# Reshaping a minibinder against a Thiofilum disulfide reductase

The starting design is a helical minibinder of 85 residues, modelled against a TlpA family protein disulfide reductase from Thiofilum. All structures and outcomes here are computed predictions that have not been tested by experiment.

Target: MIFLKHALYTLLLSLSLLSVALPSHAMTTMAGKPVKMEQLVGKGRWTAIEIWASTCSICRQTIHHLIEIDQRLPTIDVFGISIDDQAGKAEAQRFIQQHKMRFPNFLSNAAEVDAYLVKHADETFLGTPTLLLFSPQGKLVAVQPGPVTATELKDFIKTL

Starting design: MSPLYILENFTKFLEKGPTADEVKRYLKTIIKYVKRMQIKDEEDREEFLDQLDEFEEALEDEDFDDDDREEIEELIDEIREIVRR

Backbone model:
Amino acid sequence: MIFLKHALYTLLLSLSLLSVALPSHAMTTMAGKPVKMEQLVGKGRWTAIEIWASTCSICRQTIHHLIEIDQRLPTIDVFGISIDDQAGKAEAQRFIQQHKMRFPNFLSNAAEVDAYLVKHADETFLGTPTLLLFSPQGKLVAVQPGPVTATELKDFIKTL
Amino acid sequence: MSPLYILENFTKFLEKGPTADEVKRYLKTIIKYVKRMQIKDEEDREEFLDQLDEFEEALEDEDFDDDDREEIEELIDEIREIVRR
């Protein structure tokens, strides 16, 4: 009985160690809680997600377009994903605060975003800013590098 | 905004040491966007084409087989034709 109990503990410990994957580049809330893209989309509404970085000068100049989408297109859910990674979290939070980005933002990195786009769109991540558009059913329907205006997004959705 | 910001990534992409398949996917991704965006400013078009030429020259340093090189060159030529329209 004691020998079997110790063997079970060593087996469970080894399984626990095998199940501990190396820390990956998982997307998180700013508080560090893991988040998956599937949790953000497919809720019966169009969802626009912008990939941005605190070091991106074009993002800084054009983020007002995403804010306008959020404020003026009430049928569209808006999120941001920063690629600043965990090391750049403070800079991402400062960017969010400075630009008054009232919609939820998440923290990721370029490699994680690229892997997602390769898997779901057969596309390479071309840089920031990039807008992702998800259908009400949660299907990725567009990947648009460069800034996107509220008018451009509204008009594009009409064509679908 | 001009699609020129995409071009800043050409050199950075190659610095990652991509496989031939990764280069082809990258170029096919660019084809999708130049078809949709259409570069209207002549200076932006010229800069885009100049940067694409530099990208093609940098690919000469990569160790790709002849079939892959031919397909990559065809994809680059397709980008040129779209952008020149």

The binder's first two helices lie against a target loop running from Asp122 to Pro129. Binder Ile6, Tyr26, Thr29 and Tyr33 surround the loop's Leu126, while binder Arg25 and Lys32 form salt bridges with its Asp122 and Glu123, respectively. Binder Tyr5 reaches target Ile58 and Thr128, and binder Arg36 hydrogen-bonds to a target strand at Val143 and Gln144.

## Variant 1

Would lysine in place of Arg25, with phenylalanine in place of Tyr33, be a step backward for this binder?

Prediction: Yes, binding worsens greatly, and the starting design remains the parent sequence, the one on which new swaps are made.

Arg25, in helix 2, lies against target Val118 and Glu123 and pairs with Asp122. The shorter lysine only grazes target Thr124. Phe33 keeps target Pro145 but loses Leu126, and binder Lys32 loses its salt bridge. Weaker charge pairing may explain the drop, though neither swap can be singled out.

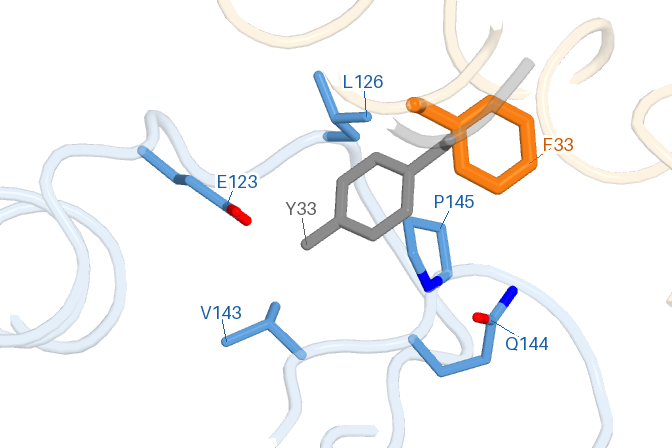
Phenylalanine (orange) in place of Tyr33 (gray), with target Glu123, Leu126, Val143, Gln144 and Pro145 in blue. These views use one predicted model apiece and draw its polar contacts as dashes; the text goes by what most predictions agree on, which may be fewer bonds.

## Variant 2

Does phenylalanine in place of binder Ser2 leave binding unchanged?

Prediction: No, binding goes up, and this becomes the parent sequence.

Neither side chain makes lasting contact with the target from this opening loop. Binder Pro3 now rests on target Pro145, while binder Met1 leaves target Pro147, so the gain may come from a repositioned loop.

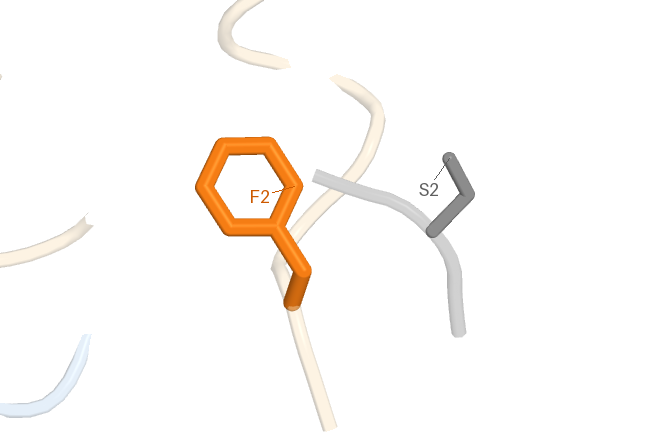
Phenylalanine in place of Ser2, with the old binder overlaid on the new pose and no target residue near enough to draw.

## Variant 3

Hypothetically, would tyrosine in place of Phe13, with leucine in place of Val34, make this binder worse or better at binding?

Prediction: Better. Both swaps carry forward.

Position 13, in helix 1, only brushes target Thr124 with either ring. Position 34, in helix 2, has no persistent target contact before or after. The contacts neither explain the gain nor show which swap matters.

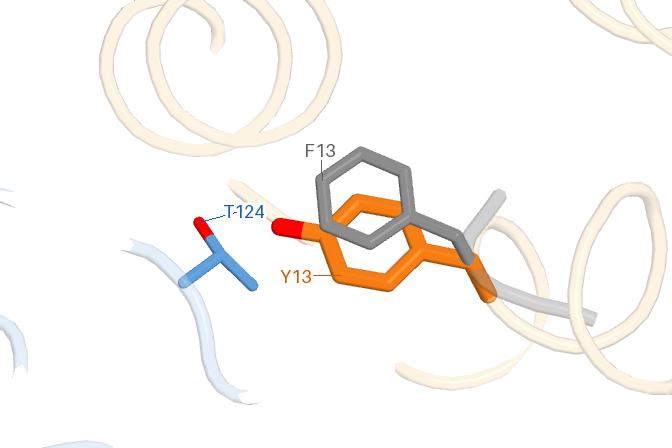
Tyrosine in place of Phe13, beside target Thr124.

## Variant 4

In what direction, if any, would alanine in place of binder Lys32 move binding?

Prediction: Downward, so the lysine stays.

From helix 2, Lys32 forms a salt bridge with target Glu123, which the short, uncharged alanine cannot replace. Binder Tyr33 also loses its hydrogen bond to that glutamate, and binder Tyr5 loses those to target Gly127 and Thr130. A positive charge here appears to help seat the binder.

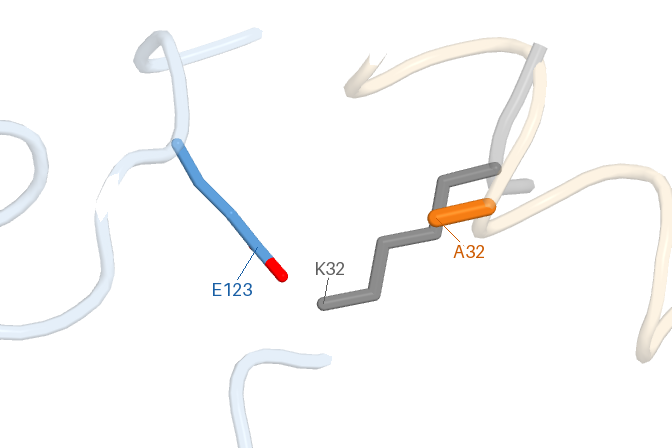
Alanine in place of Lys32, with target Glu123.

## Variant 5

Would glutamine in place of Glu71 set this binder back?

Prediction: No, it is more like standing still, and the swap is not kept.

Both residues sit in helix 4 without engaging the target, which probably explains why removing the charge matters little.

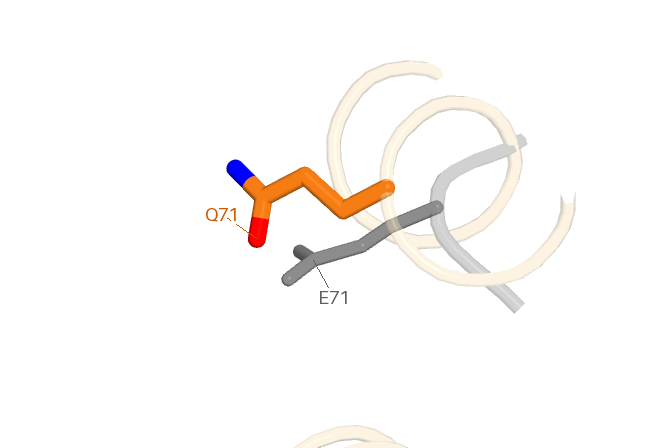
Glutamine in place of Glu71, with no target residue close enough to show.

## Variant 6

Does arginine in place of binder Lys28 leave binding unchanged?

Prediction: Yes, essentially unchanged. The parent sequence stands.

Lys28, in helix 2, has no regular target partner. Arginine skims target Asp122 without forming a salt bridge, while binder Tyr33 stops resting against target Glu123. Merely approaching an acidic residue seems to add little.

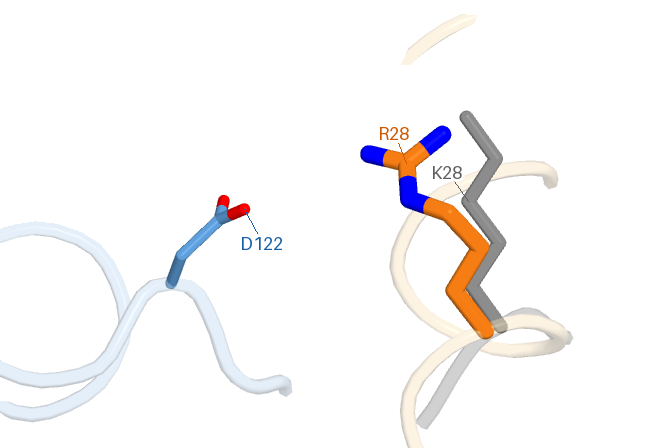
Arginine in place of Lys28, near target Asp122.

## Variant 7

Would phenylalanine in place of Ile30 make this binder worse at binding the target, or better?

Prediction: Much worse, and the swap is dropped.

Ile30, in helix 2, makes only glancing contact with target Leu126. Phenylalanine presses against that leucine, but binder Asn9 loses its hydrogen bond to the leucine's backbone, and binder Tyr5 loses those to target Thr130 and Gly146. The bulky ring plausibly pushes the surrounding interface out of alignment.

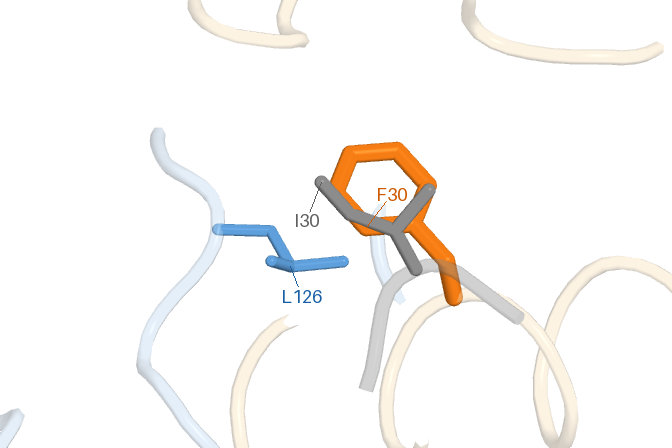
Phenylalanine in place of Ile30, with target Leu126.

## Variant 8

Which way, if any, would alanine in place of binder Ile30 move binding?

Prediction: Sharply downward. Isoleucine remains.

Alanine still grazes target Leu126, yet binder Pro3 leaves target Pro145, and binder Tyr5 loses its contact with target Thr128 and its hydrogen bond to Gly127. Since larger and smaller residues both fare badly, isoleucine probably supplies the volume that supports the binding face.

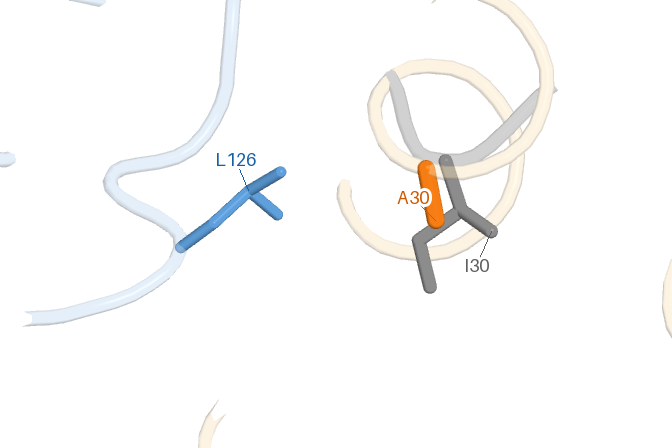
Alanine in place of Ile30, with target Leu126.

## Variant 9

Would threonine in place of Met37, with leucine in place of Ile82, be a step backward for this binder?

Prediction: No, binding holds about level. Neither swap is kept.

Loop position 37 brushes target Gln144 either way, and position 82, in helix 4, stays off the interface. Binder Tyr33 loses target Glu123 and Leu126, while binder Tyr5 gains target Pro145, perhaps in compensation.

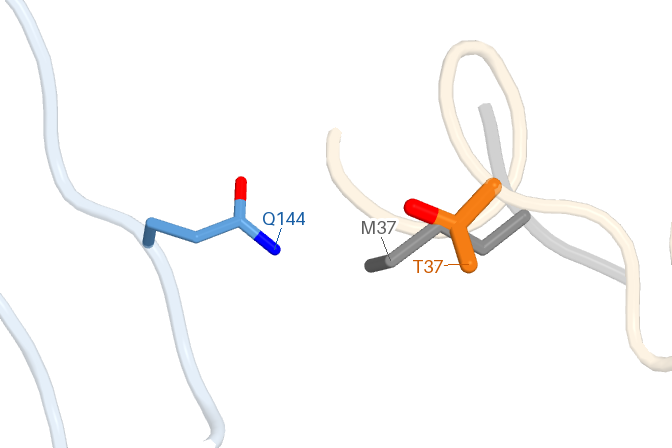
Threonine in place of Met37, near target Gln144.

## Variant 10

Does serine in place of binder Met37 leave binding as it is?

Prediction: Yes, about the same, so the parent sequence keeps methionine.

The small serine gives up methionine's faint contact with target Gln144, suggesting that this contact contributes little.

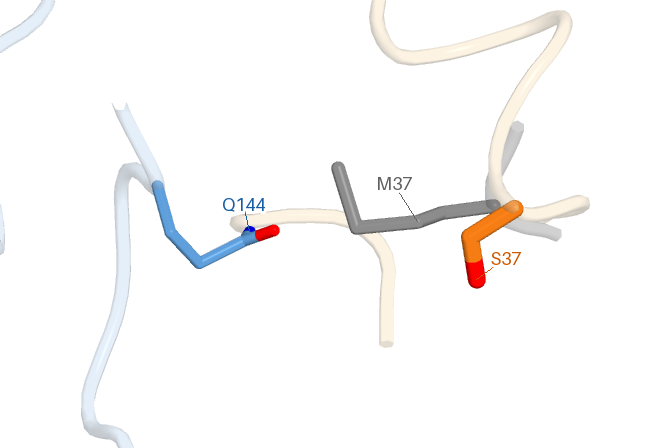
Serine in place of Met37, with target Gln144.

## Variant 11

Hypothetically, would valine in place of Ile6 make this a worse binder or a better one?

Prediction: Better, and valine joins the parent sequence.

Both branched, nonpolar residues nestle against target Leu126 from helix 1, though binder Tyr33 now loses contact with that leucine. Valine, one carbon smaller, may fit this crowded spot more comfortably, but no new contact accounts for the gain.

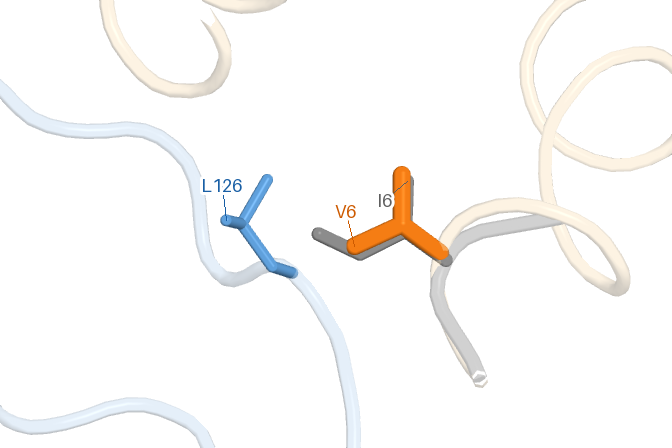
Valine in place of Ile6, against target Leu126.

## Variant 12

In what direction, if any, would glutamine in place of binder Tyr5, with isoleucine in place of Val23, move binding?

Prediction: No clear direction; it stays put. Neither swap carries forward.

Tyr5, in helix 1, lies along target Ile58 and Leu126 through Pro129, hydrogen-bonding to Thr130 and the backbones of Gly127, Pro129 and Gly146. Glutamine retains only the Ile58 contact. Binder position 23, in helix 2, remains out of contact. Binder Val6 gains target Gly127 and Thr128, however, and binder Leu7 reaches target Leu126, which may offset the loss.

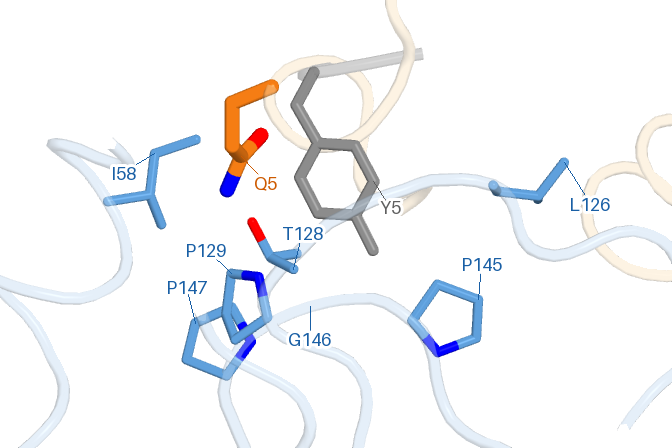
Glutamine in place of Tyr5, among target residues including Ile58, Leu126, Thr128, Pro129 and Pro145.

## Variant 13

Would threonine in place of Met37, by itself, set this binder back?

Prediction: Yes, binding worsens, and the swap is discarded.

The light contact with target Gln144 disappears, binder Tyr5 loses hydrogen bonds to target Gly127 and Thr130, and binder Val6 leaves target Leu126. Serine lost the Gln144 contact harmlessly, so a wider shift seems the likelier cause. Threonine was tolerated alongside binder Ile6 and Leu82, suggesting that its effect depends on the rest of the sequence.

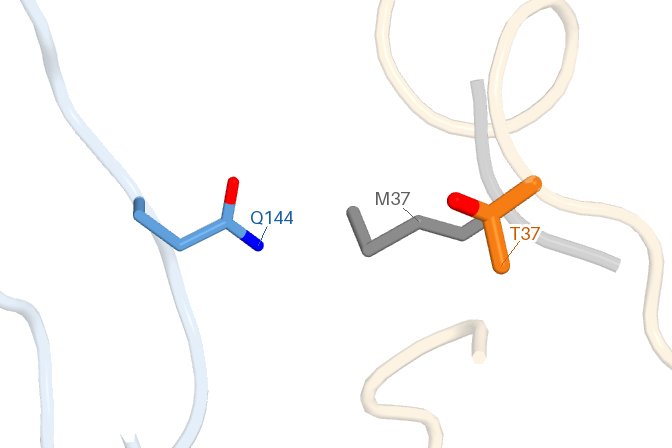
Threonine in place of Met37, with target Gln144.

## Variant 14

Does serine in place of binder Met1, with threonine in place of Met37, leave binding unchanged?

Prediction: No, binding falls steeply. The parent sequence stands.

Position 1 has no lasting target contact either way, and Thr37 again lets go of target Gln144. Binder Arg36 gains a hydrogen bond to the backbone of target Val143, but binder Pro3 leaves target Pro145, and binder Tyr5 loses target Leu126 and its bond to Gly127. Compared with threonine alone, the serine seems to add harm, perhaps by unsettling the opening loop.

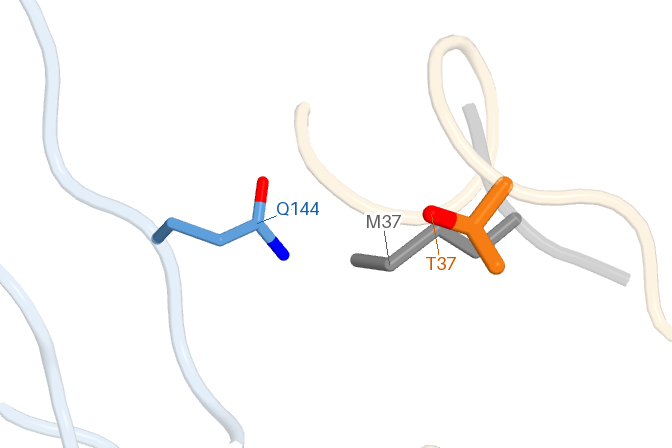
Threonine in place of Met37 in the paired swap, with target Gln144.

## Variant 15

On the present parent sequence, would arginine in place of Lys28 make binding worse or better?

Prediction: Neither, and lysine stays.

This time neither residue holds a target contact, consistent with the earlier indifference to this swap.

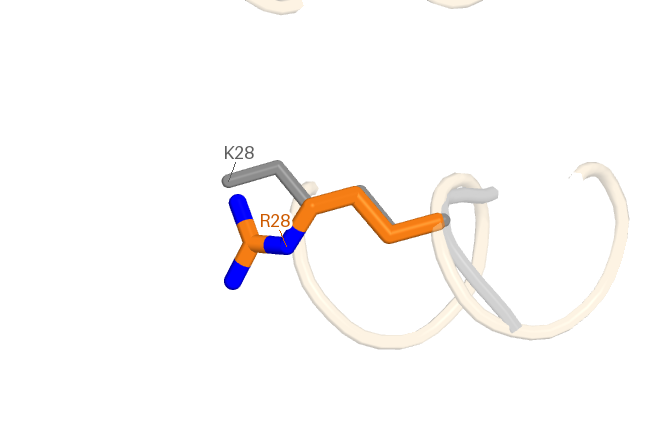
Arginine in place of Lys28, with no target residue near enough to appear.

## What this target wants

The best design is variant 11, predicted to bind far better than the start. It carries phenylalanine in place of Ser2, valine in place of Ile6, tyrosine in place of Phe13 and leucine in place of Val34.

Final design: MFPLYVLENFTKYLEKGPTADEVKRYLKTIIKYLKRMQIKDEEDREEFLDQLDEFEEALEDEDFDDDDREEIEELIDEIREIVRR

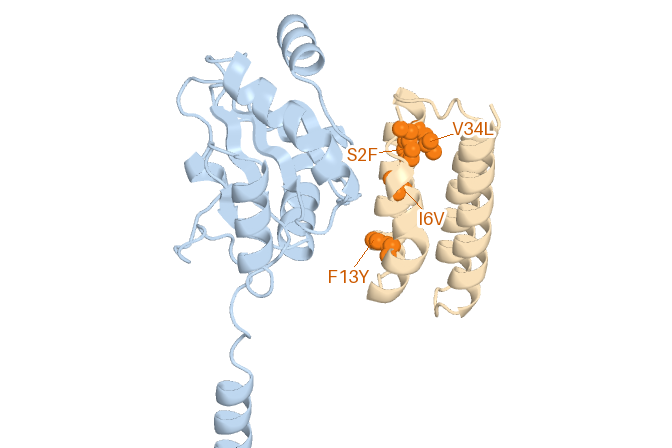
The final complex, with the target pale blue, the binder pale orange and side chains that differ from the start as orange spheres.

The predictions favor a snug, largely nonpolar cradle for target Leu126, formed by binder Val6, Tyr26 and Thr29, with Asn9 bonding to the leucine's backbone. They also favor long, positive side chains, binder Arg25 and Lys32, opposite target Asp122 and Glu123. Binder Tyr33 and Arg36 supply hydrogen bonds to the neighbouring target strand. Binder Tyr5 makes extensive contacts, although glutamine is tolerated there alongside Ile23.

Binder residues with little direct contact matter too. The predictions favor phenylalanine at 2, Tyr13 and Leu34 as a pair, and the medium-sized isoleucine at 30. They argue against a much larger or smaller residue at 30, alanine at 32, and Lys25 combined with Phe33. In the final sequence, they also disfavor threonine at 37, especially with serine at 1.